Side-chain replacements in a nanobody designed against a glutaredoxin domain-containing protein

The target was a glutaredoxin domain-containing protein from Streptosporangiaceae. All structures and binding effects described here were computed, and none was measured in the laboratory.

Target sequence: MSAISSVLSTTAISFLAAYTLWLVLTNLPRRGYASSFKDADHGGVVLYWRPGCRFCMRLRLRLRFTRLSYHEINIWKDQEAARFVRSVADGNETVPTVTVAGRAMVNPSLQQLIDAVKVSAPQLLPAEDGRKKPSQP

Starting nanobody sequence: QVQLQESGGGLVQAGGSLRLSCAGSGRISDFFQVAWFRQAPGKEREFVSSIYLKADLTVYRDSVKGRFTIARDNAANAVYLQMNSLKPEDTAVYYCAAFRPRSPPYYWGQGTQVTVSS

Computed backbone of the complex, before any changes:
């Protein structure tokens, strides 16, 4: 067996493993964060997503690096969650949609989400920022 | 500009009940969301409950689920927070807030004191 054939086989196995990991990340809820609309703690951060949503995957991956506690709800498996998303996204099931202390944002960037947490739920941030009060009129 | 006014606070023994009311100078049904927040001395303001008026959905923070109920009364142009099985840790100033879609910031009331004695 040639060394080139062995390298090509190893490369093919690596691509299959990476593709399988991609499918797992895009289609499975994050263990320990999955919730239903009824059971989620709406006093914090709630992410509405669906399997196969590319923008949802990117946001969920970035959230792993923030240590931010949150709940995620698969709108394909929760009719109340789907109805909520339609109410904030002009009748569409646009995801990702995020609420922070009950306030909805459609397709937010990570920075927009973090900024909302600083204003509306600062207790979810690392201890340095947890003493800031929400903005008031 | 909308002005909100809370009422119904007071002193109650643990296990007791209170009903807070939030009324506004404008029509409550025109808001996307009406929410209750609370702030205990020395603590951050925290979300309690919200009603999403278009979707007719209610949500709660975990620590009040099953004890508090948020509801609206369009005839009275008000939103209520029914607080049952009150605990000393529920002691706080309770604020009503309302908010239109895509339009920060929240419109806030002045607050009503709720004190739960053990």
């Amino acid at each position: 067996m040639s060394a080139i054939s062995s390298v090509l086989s190893t490369t093919a196995i690596s691509f299959l493993a990476a593709y399988t990991l991609w499918l797992v990340l895009t289609n499975l809820p994050r263990r320990g964060y999955a919730s239903s609309f009824k059971d989620a703690d709406h006093g914090g951060v709630v992410l509405y997503w669906r399997p196969g949503c590319r923008f949802c995957m990117r946001l969920r991956l970035r959230l792993r690096f923030t240590r931010l506690s949150y709940h995620e709800i698969n709108i394909w498996k929760d009719q109340e969650a789907a109805r909520f998303v339609r109410s904030v996204a002009d009748g569409n099931e646009t995801v990702p949609t995020v609420t922070v202390a009950g306030r909805a944002m459609v397709n937010p960037s990570l920075q927009q989400l973090i900024d909302a947490v600083k204003v509306s739920a600062p207790q979810l941030l690392p201890a340095e920022d947890g003493r800031k009060k929400p903005s008031q009129p | 500009q909308v002005q909100l006014q809370e009422s119904g606070g007071g002193l109650v023994q643990a296990g007791g009940s209170l009903r807070l009311s939030c009324a506004g100078s404008g029509r409550i049904s025109d808001f996307f969301q009406v929410a209750w927040f609370r702030q205990a001395p020395g603590k951050e303001r925290e979300f309690v409950s919200s009603i999403y008026l278009k979707a007719d959905l209610t949500v709660y923070r975990d620590s009040v689920k099953g004890r508090f109920t948020i509801a609206r009364d369009n005839a009275a142009n008000a939103v209520y927070l029914q607080m049952n099985s009150l605990k000393p840790e529920d002691t706080a100033v309770y604020y009503c807030a309302a908010f239109r879609p895509r339009s920060p910031p929240y419109y806030w009331g002045q607050g009503t004191q709720v004190t739960v004695s053990s």

The target site comprised helical residues including Phe37, Arg83, Phe84 and Val88, the strand residue Arg103, and loop residues including Asp41, His42, Asp90 and Gly102. Numbering runs sequentially along each chain and follows no antibody scheme. Each variant was compared with the parent sequence, meaning the best design up to that point.

1. The first variant was p.Tyr52Glu + p.Leu57Arg + p.Tyr106Gly. In the binder's CDR2, Tyr52 lay against target Phe84 and Gly102 and hydrogen-bonded to the Gly102 backbone, while Leu57 touched target Phe37, Arg83 and Phe84. Tyr106, in CDR3, rested on target Arg103. Predicted affinity was far lower, and no reliable binding pose emerged. Placing charges against a largely nonpolar patch and deleting a ring could both have contributed, but their effects could not be separated.

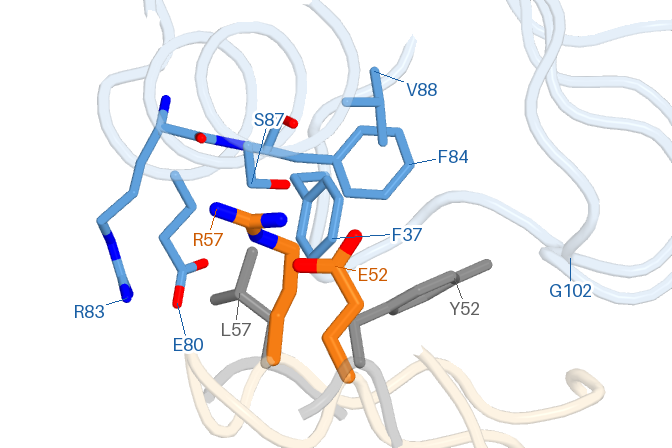
The p.Tyr52Glu and p.Leu57Arg replacements overlaid on the earlier design's pose near target Phe37, Arg83, Phe84 and Gly102, with old side chains gray, new ones orange and target residues blue. Each close-up shows one of several predicted models, with close polar atoms joined by dashes; the text counts only contacts that most of the models share.

2. The replacement p.Pro105Val altered a CDR3 residue that had no persistent contact with the target. The result was a predicted loss. Valine made no lasting contact either, and binder Lys65, in the framework, lost its hydrogen bond to the backbone of target Asp39. Proline restricts the backbone and may have helped shape CDR3, although the local contacts did not explain the result.

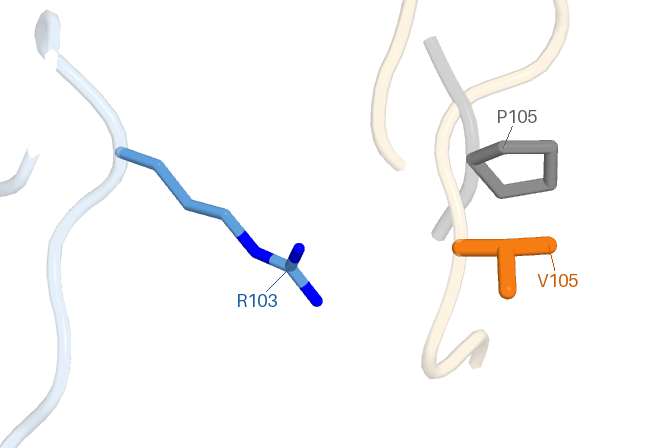
The p.Pro105Val replacement, shown with target Arg103.

3. In p.Leu57Ile, the CDR2 leucine that met target Phe37, Arg83 and Phe84 was exchanged for its isomer. This was predicted to stabilize the complex, and the variant became the parent sequence. Isoleucine touched the same residues, so the contacts alone did not account for the gain. Its branching closer to the backbone may have improved the fit while keeping the hydrophobic character suited to the phenylalanines.

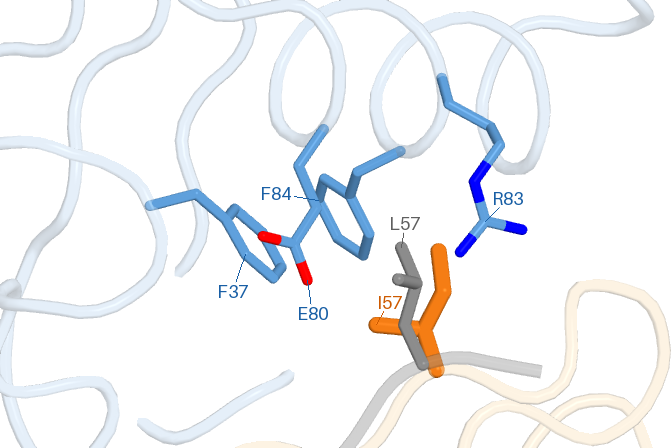
The p.Leu57Ile replacement beside target Phe37, Arg83 and Phe84.

4. The variant p.Tyr106Ser removed a CDR3 ring that, in the new parent sequence, only grazed target Arg103. It was expected to be a weaker binder. Serine kept no regular contact with the target, suggesting that even a lightly engaged ring helped, whether by covering the arginine or by supporting the loop.

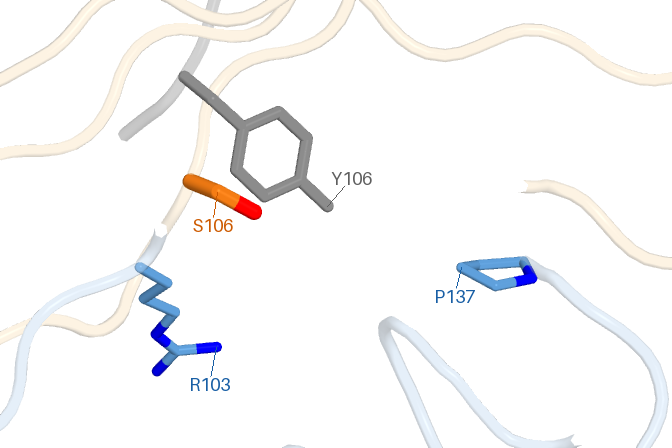
The p.Tyr106Ser replacement, shown with target Arg103 and Pro137.

5. The combination p.Tyr52Trp + p.Ala55Gly + p.Ile57Glu fell entirely within CDR2. Tyr52 contacted target Phe84 and bonded to the Gly102 backbone, Ala55 formed a backbone hydrogen bond to target Arg83, and Ile57 lay against target Phe37, Arg83 and Phe84. By the model, this variant was much less likely to bind, and its position on the target was uncertain. A bulkier ring, a more flexible backbone and a carboxylate beside the phenylalanines were all plausible causes.

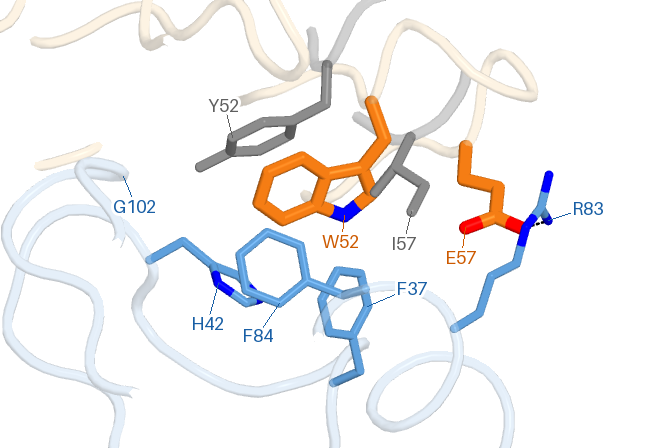
The p.Tyr52Trp and p.Ile57Glu replacements near target Phe37, Arg83, Phe84 and Gly102.

6. The next variant was p.Ala55Ser + p.Phe99Val + p.Tyr106Trp. Binder Ala55 bonded through its backbone to target Arg83, while in CDR3 Phe99 leaned on target Arg103 and Tyr106 brushed it. The combination gave a predicted gain and was carried forward. Ser55 kept the backbone bond, and both Val99 and Trp106 lay against Arg103. Tryptophan's broad ring suits an arginine side chain, and the smaller valine may have left it room, but no single replacement could be credited.

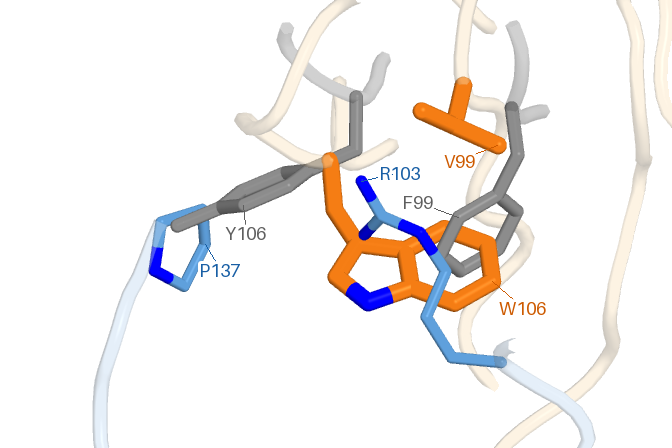
The p.Phe99Val and p.Tyr106Trp replacements, shown with target Arg103 and Pro137.

7. With p.Val59Tyr, a large aromatic residue replaced the CDR2 valine that nestled against target Phe37 and His42. A large predicted loss followed. The variant could not be placed confidently on the target, perhaps because a space that suited valine was too tight for tyrosine.

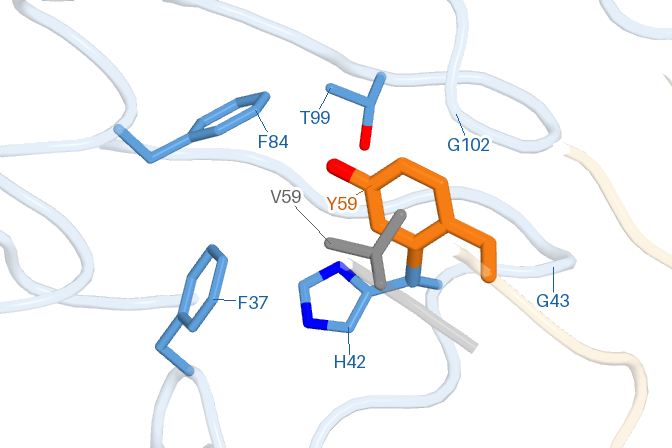
The p.Val59Tyr replacement near target Phe37, His42 and Phe84.

8. The replacement p.Ile57Asn introduced a polar amide where binder Ile57 touched target Phe37, Arg83 and Phe84. It was predicted to destabilize the complex severely, and no dependable pose was found. Asparagine is not much smaller than isoleucine, so the likelier cause was the loss of hydrophobic surface against the phenylalanines.

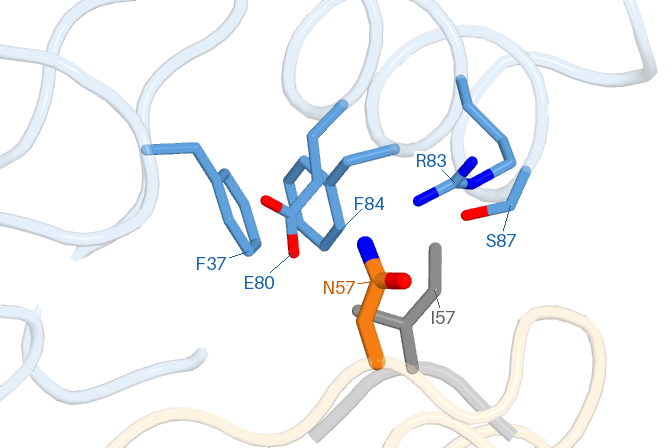
The p.Ile57Asn replacement beside target Phe37, Arg83 and Phe84.

9. In p.Trp106Val, the CDR3 tryptophan resting on target Arg103 gave way to a small aliphatic residue. The variant was expected to be a far weaker binder and had no well-defined pose. Together with the earlier serine result, this suggested that the position needed a broad aromatic face and that hydrophobicity alone was insufficient.

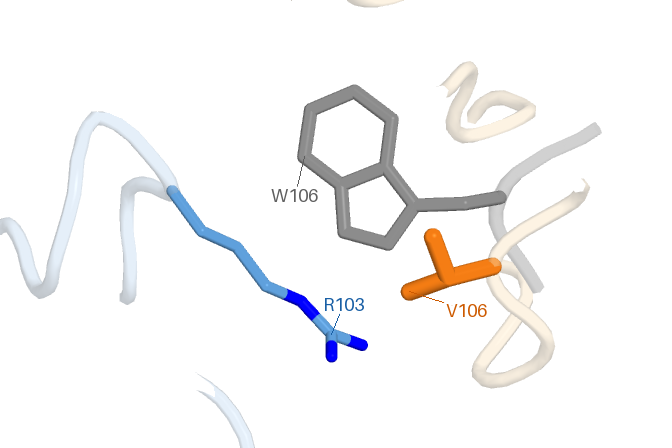
The p.Trp106Val replacement beside target Arg103.

10. The variant p.Phe32Ser + p.Tyr52Phe + p.Ile57Ser spanned CDR1 and CDR2. Binder Phe32 touched target Val88; Tyr52 met target Phe84 and Val88 and bonded to the Gly102 backbone; and Ile57 covered target Phe37, Arg83 and Phe84. Predicted affinity fell steeply, with no trustworthy placement on the target. The serines removed nonpolar bulk and phenylalanine lacked tyrosine's hydrogen-bonding hydroxyl, but the share of each in the loss was unknown.

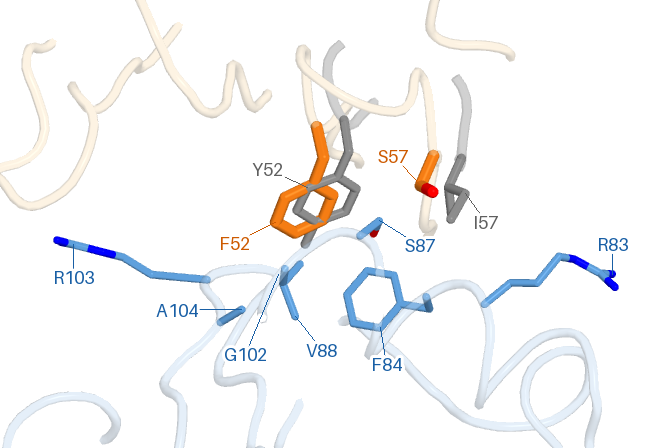
The p.Tyr52Phe and p.Ile57Ser replacements near target Arg83, Phe84, Val88 and Gly102.

11. The single replacement p.Tyr52Ser shortened the CDR2 residue that contacted target Phe84 and Val88 and bonded to the Gly102 backbone. The model judged this variant far less likely to bind and left its pose unresolved. Serine retained a hydroxyl, but probably could neither reach Gly102 nor cover the hydrophobic residues as the ring had.

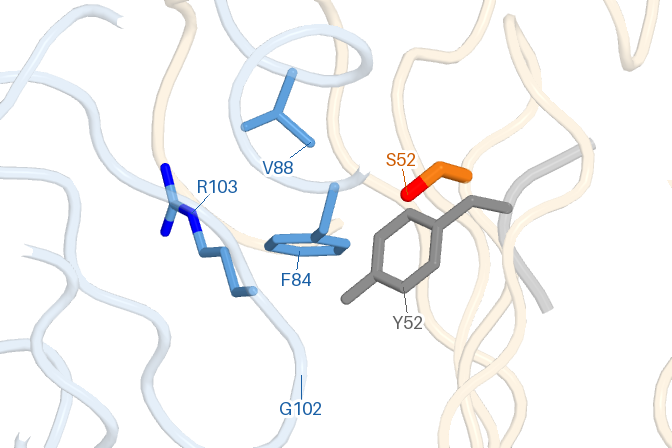
The p.Tyr52Ser replacement near target Phe84, Val88 and Gly102.

12. The variant p.Ser55Gln lengthened the CDR2 residue whose backbone bonded to target Arg83. Predicted affinity was essentially unchanged, and the parent sequence was retained. Glutamine lay against Arg83 without the backbone bond, so one interaction may have offset the other.

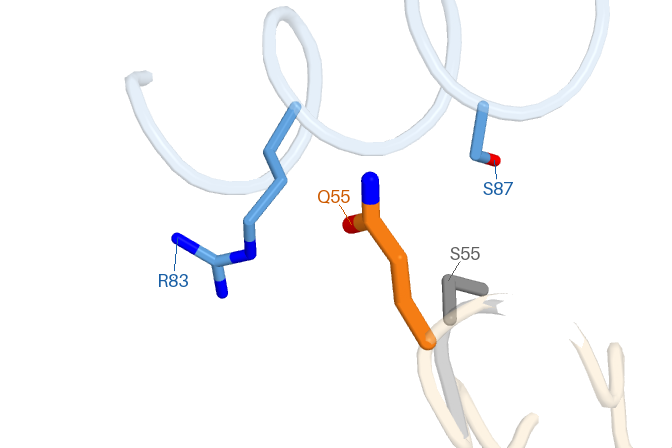
The p.Ser55Gln replacement beside target Arg83 and Ser87.

13. In p.Ile57Tyr, an aromatic ring replaced the binder isoleucine contacting target Phe37, Arg83 and Phe84. The predicted loss was large. Tyrosine touched Phe84 and Ser87 but no longer Phe37 or Arg83. Elsewhere, binder Phe32 and Ser55 gained contacts with target Ala104 and Ser87, respectively, and binder Lys54 formed a salt bridge with target Asp90. However, binder Tyr60, Asp62 and Lys65 lost hydrogen bonds to target His42, Asp41 and Asp39, respectively. The larger ring appeared to shift the nanobody, loosening its framework from the target loop.

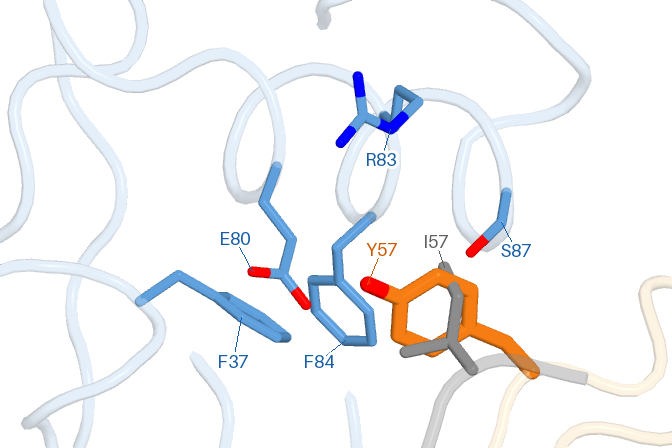
The p.Ile57Tyr replacement near target Phe37, Arg83, Phe84 and Ser87.

14. The replacement p.Arg102Asn neutralized a binder CDR3 residue that formed a salt bridge with target Asp90. There was no appreciable predicted change, and the replacement was not kept. Asparagine made no sustained contact, so the bridge apparently contributed little, as is common for charge pairs exposed to water.

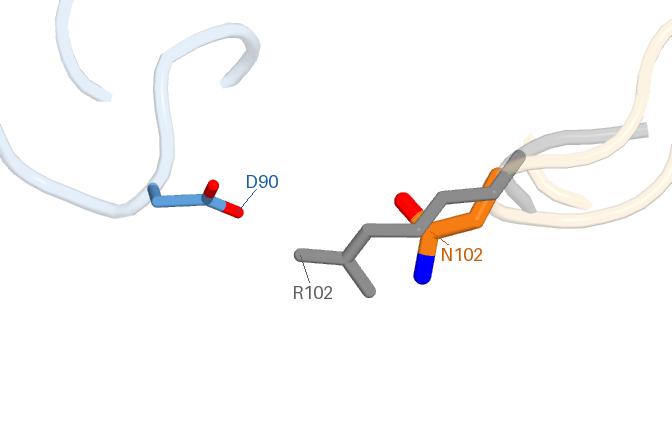
The p.Arg102Asn replacement, shown with target Asp90.

15. The variant p.Ser55Ala restored the starting residue at the CDR2 position whose backbone bonded to target Arg83. Predicted affinity was higher, and the variant became the parent sequence. Alanine kept the same bond, so the contacts did not explain the difference. The serine hydroxyl was evidently dispensable, implying that the gain in variant 6 came from one or both CDR3 replacements.

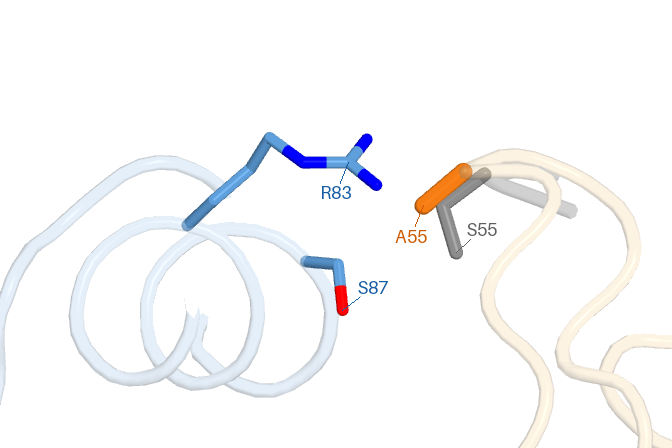
The p.Ser55Ala replacement beside target Arg83 and Ser87.

The best design overall was variant 15, which differed from the start by p.Leu57Ile + p.Phe99Val + p.Tyr106Trp. It was expected to be a much stronger binder than the starting nanobody, and its interface was modelled with confidence.

Final nanobody sequence: QVQLQESGGGLVQAGGSLRLSCAGSGRISDFFQVAWFRQAPGKEREFVSSIYLKADITVYRDSVKGRFTIARDNAANAVYLQMNSLKPEDTAVYYCAAVRPRSPPWYWGQGTQVTVSS

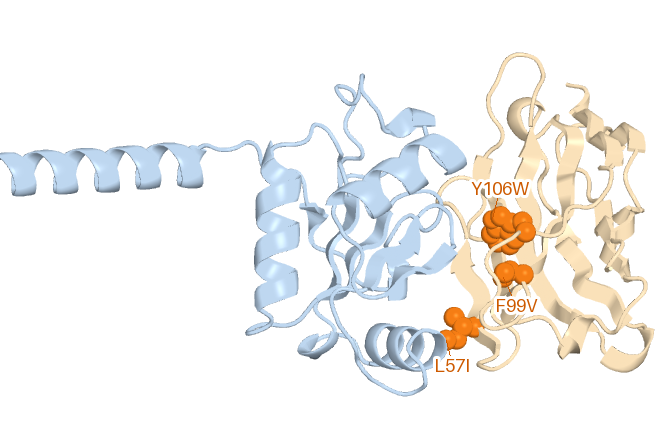
The whole final complex, with the target pale blue, the binder pale orange and side chains differing from the start as orange spheres.

The predictions favored a closely fitted, hydrophobic CDR2 over the target's Phe37 and Phe84: isoleucine at binder position 57, compact valine at 59, and tyrosine at 52, where it also bonded to target Gly102. Alanine was preferred at 55. Against target Arg103, they favored an aromatic residue at binder position 106, with Trp106 and Val99 the best pairing tested, and proline retained at 105. Binder Tyr60, Asp62 and Lys65 linked the framework to target residues 38 to 42, although they were never varied, whereas the salt bridge to target Asp90 appeared optional. The changes to avoid, by these predictions, were a polar or bulky residue at binder position 57, a large ring at 59, and small side chains at 52 or 106.